Target, a Pseudomonas phage tail assembly chaperone: MSAVQLFYCLPSGQFYGSWLGDPEEDHNELSERGYIEVPSAPESTKYYWDAELQAFYLPPSAEDERKWRDELLPVYGALRDRHRDEIELGRGTTLTSAQYAELLALLQALRDWPQSELFPATEHRPVAPDWLAELTH

Starting binder, a 119-residue nanobody: ELQLVESGGGLVQAGGSLTVSCAASGFTFSDNPMGWSRQAPGKERELVAAIGMDGITNYADTVKGRFTISRDNAKNTLYLQMNSLKPEDTAMYYCAKSSLEGPKRSLYWGQGTQVTVSG

Computed backbone of the complex, before any changes:
Amino acid sequence: MSAVQLFYCLPSGQFYGSWLGDPEEDHNELSERGYIEVPSAPESTKYYWDAELQAFYLPPSAEDERKWRDELLPVYGALRDRHRDEIELGRGTTLTSAQYAELLALLQALRDWPQSELFPATEHRPVAPDWLAELTH
Amino acid sequence: ELQLVESGGGLVQAGGSLTVSCAASGFTFSDNPMGWSRQAPGKERELVAAIGMDGITNYADTVKGRFTISRDNAKNTLYLQMNSLKPEDTAMYYCAKSSLEGPKRSLYWGQGTQVTVSG
């Protein structure tokens, strides 16, 4: 009787596409292949459907997570370099020995981020100590 | 540490309006789809509204046309504007976020804010 706009995602959750079709006929074929009917089309096929939340998301990408890490390394590296210079010059240091150790641990965690089993999940990024975040912003 | 803190609940007369908010911290807010769930006494928790990273909103049939979900990424805040409230809308309202723990996505939510609709 009437065609309706149909929207489907691949079994992985990635948005597949939309077309005008018969819900009963197309549903049977696509459902047997594991495709997921969704209520709307997102901006592009880069989006994935979160069935629990009923919303589209963009998965974190390895490229974006490397860029995030690469942008932080020089910021925190400058603090490390300053501390080393202060020691070599025989001056009092901006950071305590304990803070400096935390900074070095963060720098190492940032360098290792792409090798983590949890990469590129942004929820598992290395986290700066509070004192460091306050100091660098 | 991930935190979702709901606020703005209260007592309102039927037909009235109320906005609840959720302050989010401990994750990149703009990189996450968000939603509102509610749980009425003696009922299971149900998803009420969701807003994707694409800005597209989805609503439960029971609230379509009355509720509006929105977000302010600059303030890391999620909102639910509730209009034409009914006694059936009485529930604890929870801000919800998906989280990838292990091999599948699951919902994380805060402690909630109580909305009570009288009359």

The site centers on the target's strand and loop residues from D50 to L58, where hydrophobic L53 and Y57 lie near acidic D50 and E52. Target E123, in a separate loop, forms a salt bridge with binder K97. Binder L47 and L107 both rest against target L53, and binder N58 hydrogen-bonds to the backbone of target Q54.

Numbering is sequential along each chain and follows no antibody scheme. All structures and outcomes here are computed predictions, and none comes from an assay. Each mutant is ranked against the baseline, the best design so far.

## G52S

Binder G52, in CDR2, only grazes target F56. Consider G52S, which is predicted to leave binding about the same. The serine packs against target F56, and binder D54 gains a hydrogen bond to the backbone of target E43. These contacts bring no clear benefit, and the baseline keeps glycine.

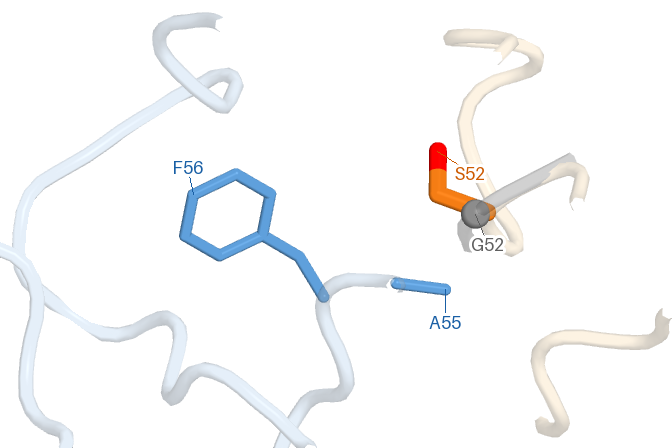
G52S near target A55 and F56, with the old side chain gray, the new one orange and target residues blue. The close-ups each come from a single predicted structure, whose polar contacts are dashed; the description keeps to bonds found in a majority of the models.

## A96Y

Binder A96, at the start of CDR3, lightly touches target L53. The likely effect of A96Y is that predicted binding gets weaker. The mutant has no reliable pose, perhaps because the base of the loop lacks room for a ring. Alanine stays.

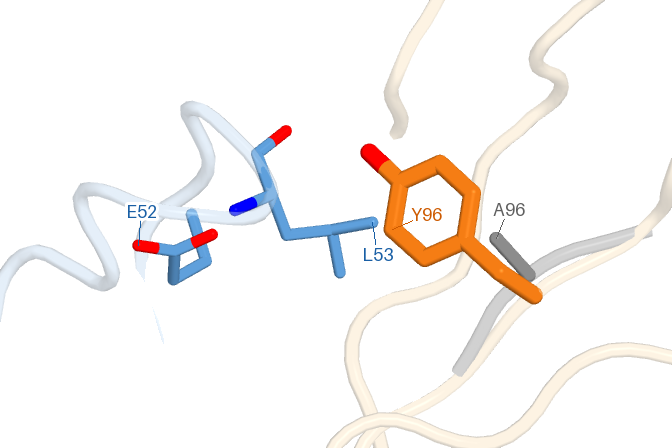
A96Y laid onto the baseline pose, with target E52 and L53.

## P33W

Binder P33, in CDR1, sits against target L53, A55 and Y57. Next to the baseline, the P33W mutant is predicted to bind worse. It cannot be placed with confidence. Tryptophan may be too large for a patch that compact proline already fits, and the mutation is dropped.

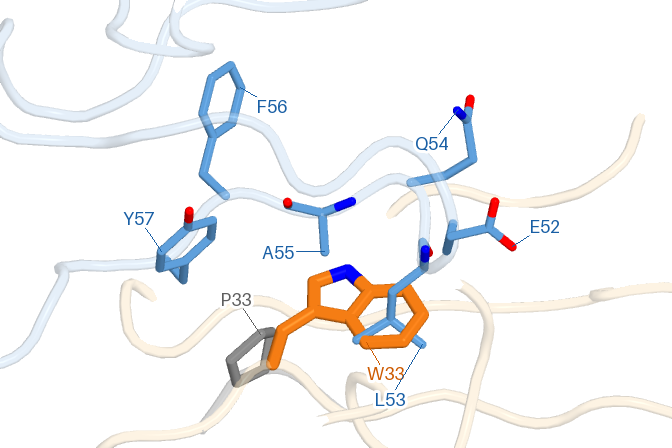
P33W laid onto the baseline pose, with target E52 through Y57.

## S99N

Binder S99, in CDR3, brushes target E123. Consider S99N, which is expected to worsen binding. No dependable pose emerges, and the slight original contact does not explain the loss. Serine stays.

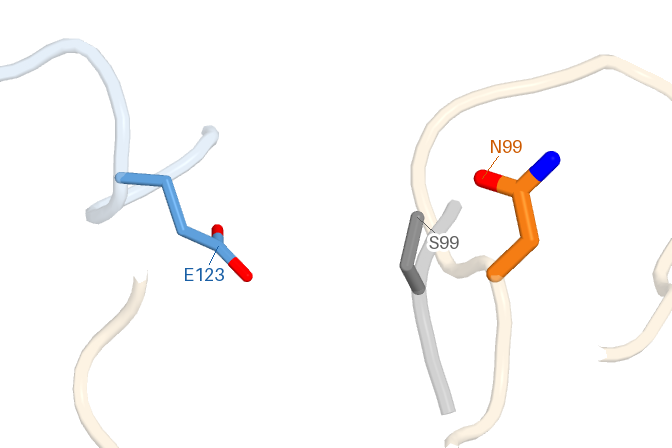
S99N beside target E123.

## M53F

Binder M53, in CDR2, packs against target Y57 and L58. The modelled effect of M53F is that binding gets weaker. The mutant's placement is uncertain. Both side chains are hydrophobic, so shape may be the issue: methionine can bend where a rigid ring cannot. The baseline is unchanged.

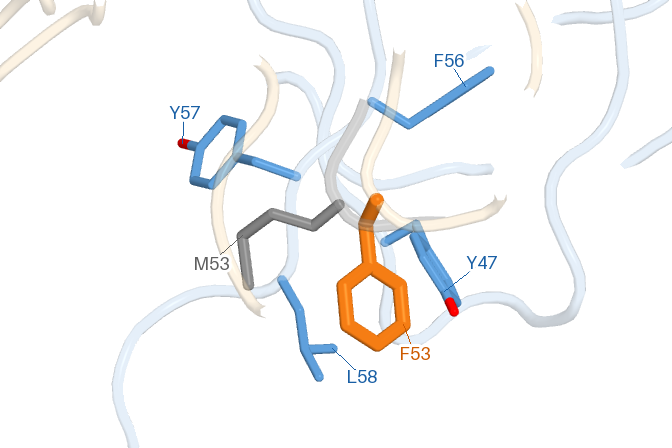
M53F among target Y47, F56, Y57 and L58.

## R105F

Binder R105, in CDR3, lies against target D50 and Y57 and forms a salt bridge with D50. Next to the baseline, the R105F mutant is computed to bind worse. It finds no convincing pose. A nonpolar ring is plausibly a poor neighbor for the carboxylate of target D50, and arginine is retained.

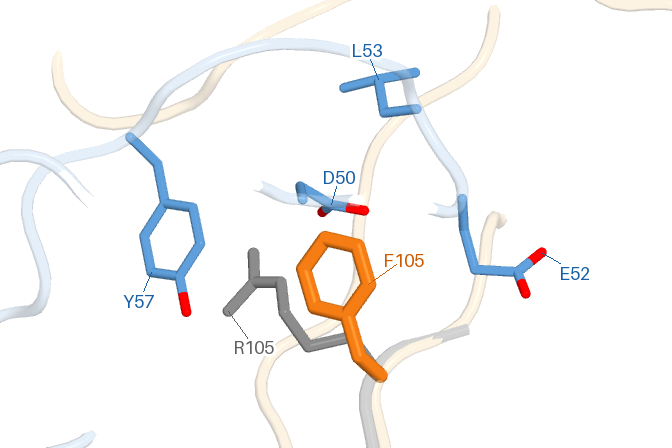
R105F laid onto the baseline pose, with target D50, E52, L53 and Y57.

## R105I

The same binder arginine, with its contacts to target D50 and Y57, now becomes a branched aliphatic residue. Consider R105I, which is predicted to worsen binding. The pose is again unresolved. Together with phenylalanine, this suggests that the position prefers a polar group. Arginine stays.

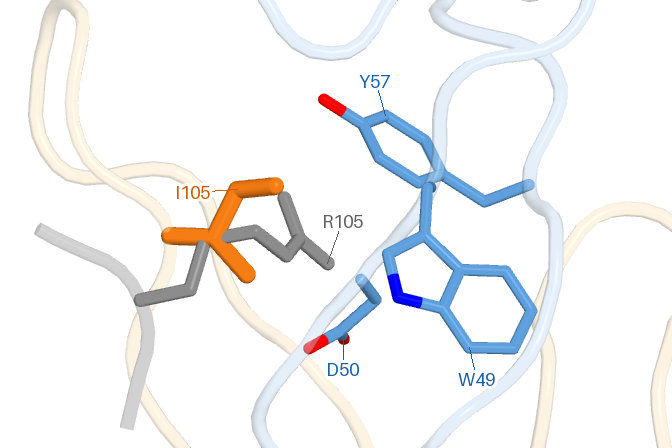
R105I near target W49, D50 and Y57.

## L100F

Binder L100, in CDR3, makes only marginal contact with target E123. The predicted effect of L100F is that binding gets much stronger. F100 packs against target Y57, P59 and P60, while its backbone hydrogen-bonds to target E123 and H124. Binder R105 adds a salt bridge to target E52, and binder M53 loses its packing on target Y57.

Aromatic faces pair well with proline and tyrosine rings, so the phenylalanine probably anchors CDR3 where its backbone can also engage. L100F enters the baseline.

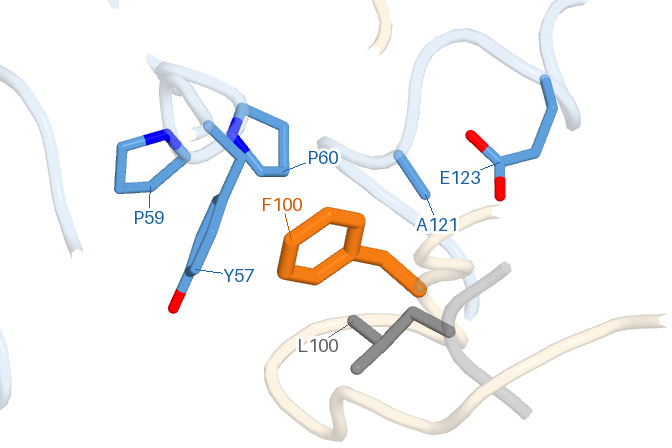
L100F with target Y57, P59, P60, A121 and E123.

## G102D

Binder G102, in CDR3, skims the target loop from E117 to A121. Next to the baseline, the G102D mutant is predicted to bind far worse. No trustworthy pose results. A side chain may crowd this close approach or restrict a backbone shape that glycine allows, and repulsion from target E117 could add to the cost. Glycine stays.

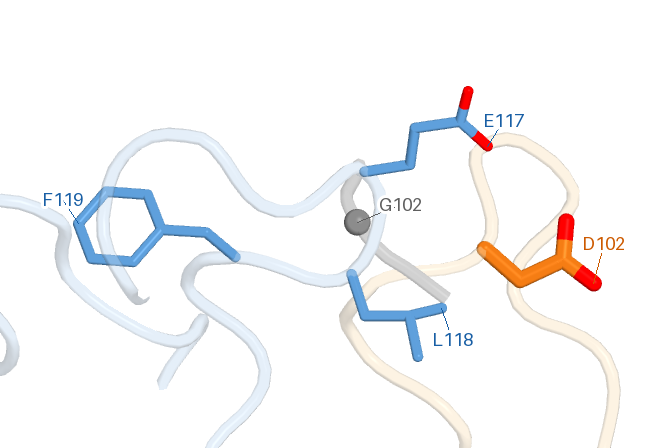
G102D laid onto the baseline pose, with target E117, L118 and F119.

## R105H

Binder R105 now forms salt bridges with target D50 and E52 and packs against D50 and Y57. Consider R105H, which is expected to leave binding roughly unchanged. Histidine keeps the packing without the salt bridges. Binder S98 trades its hydrogen bond to target D50 for contact with target Y57, and binder P33 loses a contact it has with target F56 in the baseline.

A polar side chain that can pack may therefore suffice, although histidine, unlike phenylalanine and isoleucine, is assessed with F100 present. The baseline keeps arginine.

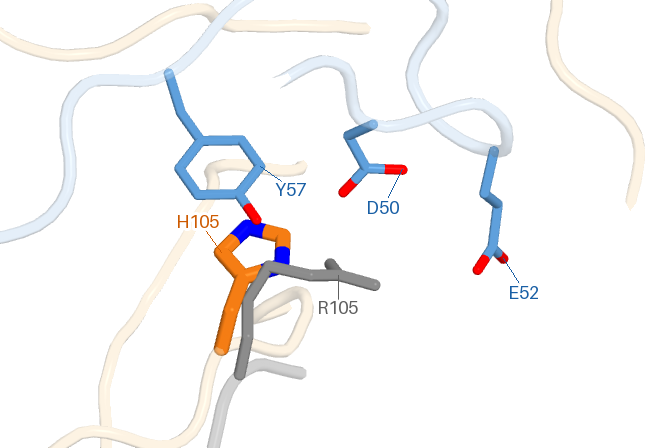
R105H beside target D50, E52 and Y57.

## G35F

Binder G35, at the end of CDR1, is just within reach of target L53. The likely effect of G35F is that computed binding gets much weaker. The complex cannot be modelled confidently. As with A96Y, a ring may take up space that target L53 needs. The mutation is dropped.

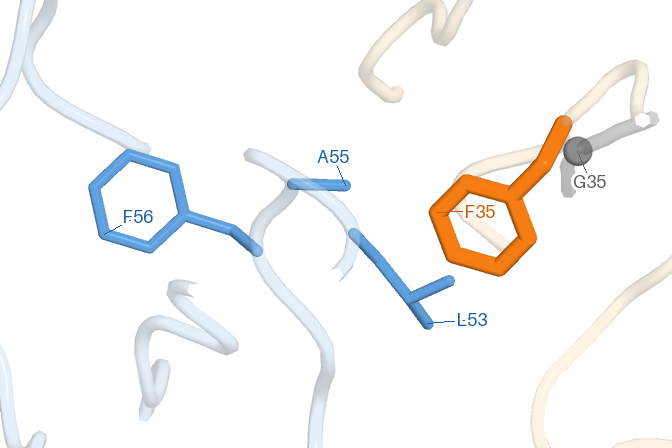
G35F near target L53, A55 and F56.

## G26H

Binder G26, in CDR1, has a faint contact with target E123. Next to the baseline, the G26H mutant is predicted to bind about equally well. Histidine makes no persistent contact with the target, which suggests a peripheral position. The baseline is unchanged.

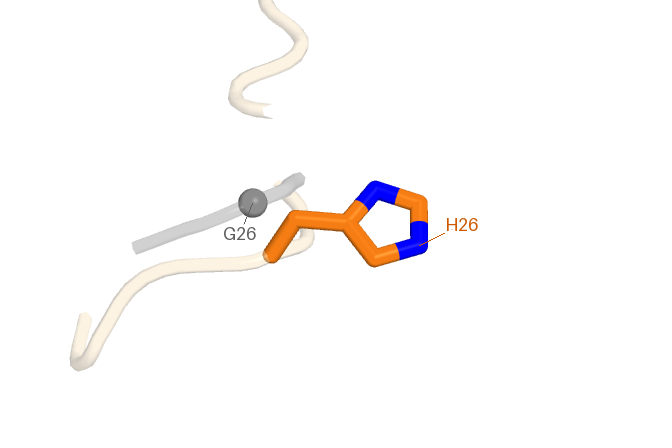
G26H, with no target residue close enough to draw.

## P33V

In the current baseline, binder P33 rests on target L53, A55, F56 and Y57. Consider P33V, which is predicted to worsen binding sharply. Valine keeps these contacts except for F56. Binder A50 gains packing on target L53, while binder R105 loses its packing on target D50.

Such modest shifts do not explain so large a drop. Since tryptophan also fares worse, proline's particular shape or backbone constraint may be what matters. Proline stays.

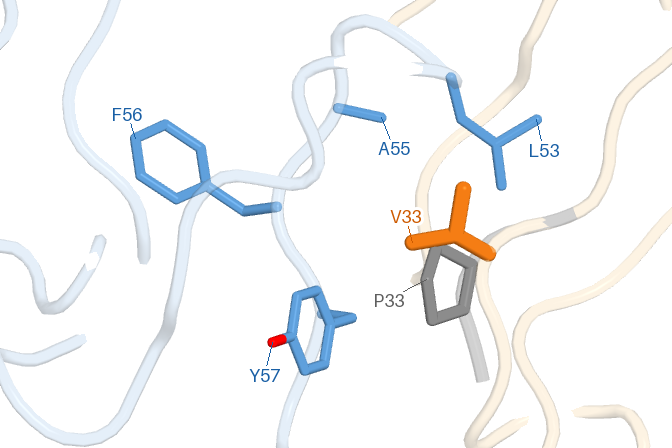
P33V against target L53, A55, F56 and Y57.

## P103Y

Binder P103, in CDR3, has no lasting contact with the target. The expected effect of P103Y is that binding gets stronger. Tyrosine reaches target P120, and the gain plausibly comes from laying an aromatic ring against that proline. P103Y joins L100F in the baseline.

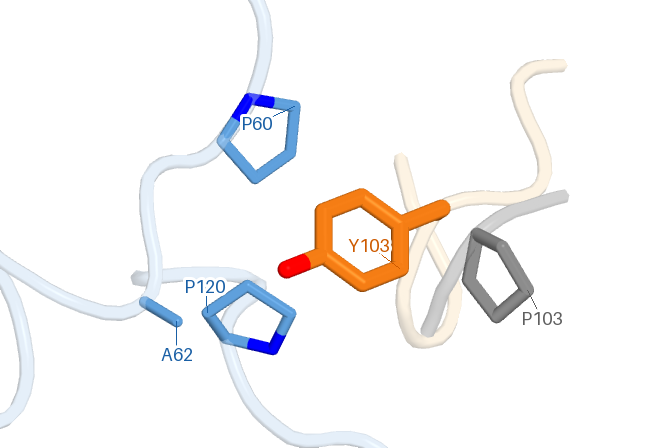
P103Y with target P60, A62 and P120.

## G26N

Binder G26, which scarcely reaches target E123, now takes a small amide side chain. Next to the baseline, the G26N mutant is computed to bind about as well. Like histidine, asparagine finds no stable partner on the target, consistent with a position outside the main interface. Glycine is retained.

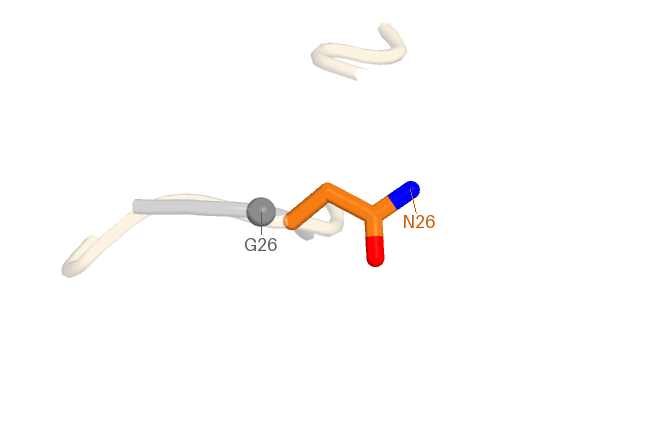
G26N, with no target residue near enough to show.

## S98L

Binder S98, in CDR3, hydrogen-bonds to target D50. Consider S98L, which is predicted to improve binding. Leucine gives up that bond and packs against target D50, L53 and Y57. Binder R105 gains a hydrogen bond to target Y57, while losing its packing on target D50 and its salt bridge with target E52.

Covering hydrophobic surface probably outweighs polar contacts that must compete with water. S98L is carried into the baseline.

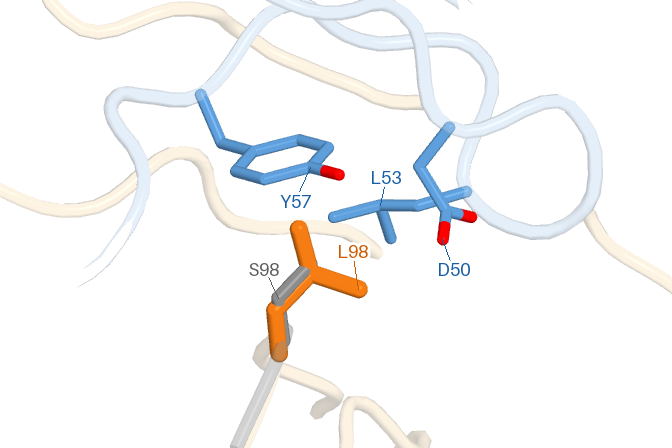
S98L among target D50, L53 and Y57.

## G102Y

Binder G102 now shares a backbone-to-backbone hydrogen bond with target L118. The modelled effect of G102Y is that binding gets much weaker. The mutant has no well-defined pose. With an acidic and an aromatic replacement both costly, limited space or backbone geometry is a likelier cause than charge alone. Glycine stays.

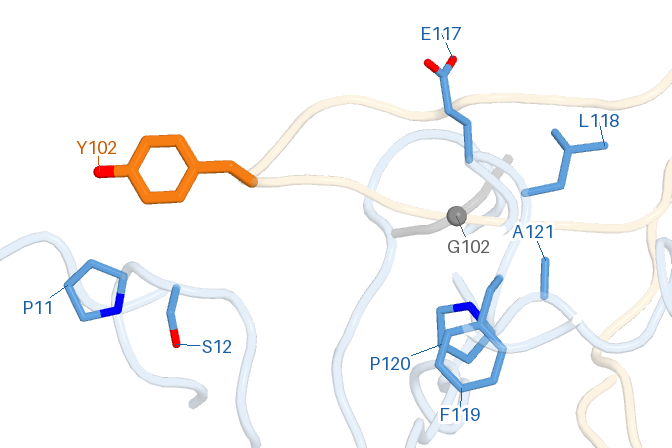
G102Y laid onto the baseline pose, with target P11, S12 and E117 through A121.

## Final design

The best design carries S98L, L100F and P103Y. It has a confidently modelled interface and is predicted to bind far better than the start.

Final sequence: ELQLVESGGGLVQAGGSLTVSCAASGFTFSDNPMGWSRQAPGKERELVAAIGMDGITNYADTVKGRFTISRDNAKNTLYLQMNSLKPEDTAMYYCAKLSFEGYKRSLYWGQGTQVTVSG

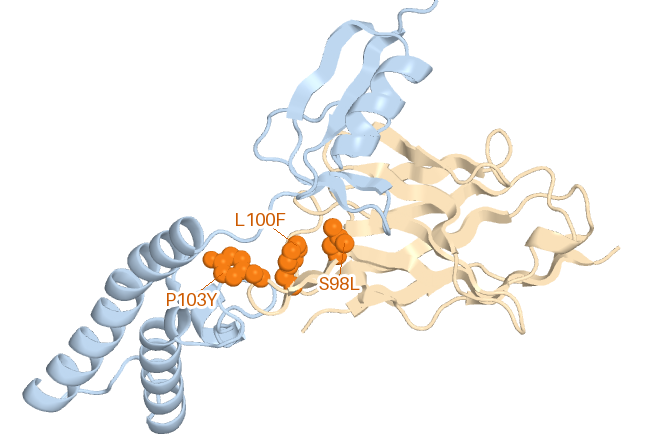
The whole final complex, with the target pale blue, the binder pale orange and the side chains changed by S98L, L100F and P103Y as orange spheres.

## What the target wants

The predictions favor hydrophobic cover over target L53 and Y57, supplied by binder P33 and L98 with support from binder L47, M53 and L107. They also favor aromatic rings in CDR3 that reach the target's prolines: in the final model, binder F100 meets target Y57 and P60, and binder Y103 meets target P60 and P120.

Polar contacts accompany this packing. Binder K97 and S99 engage target E123, the backbone of binder F100 bonds to target E123 and H124, and binder N58 bonds to the backbone of target Q54. Beside target D50, binder position 105 appears to prefer a polar side chain that also packs, with arginine and histidine ranking alike.

On the binder, the predictions favor keeping proline at 33 and glycine at 102, where the backbone pairs with target L118. They disfavor the aromatic rings tried at 35, 53 and 96, asparagine at 99 and purely hydrophobic side chains at 105. The changes tried at 26 and 52 are tolerated but bring no predicted gain.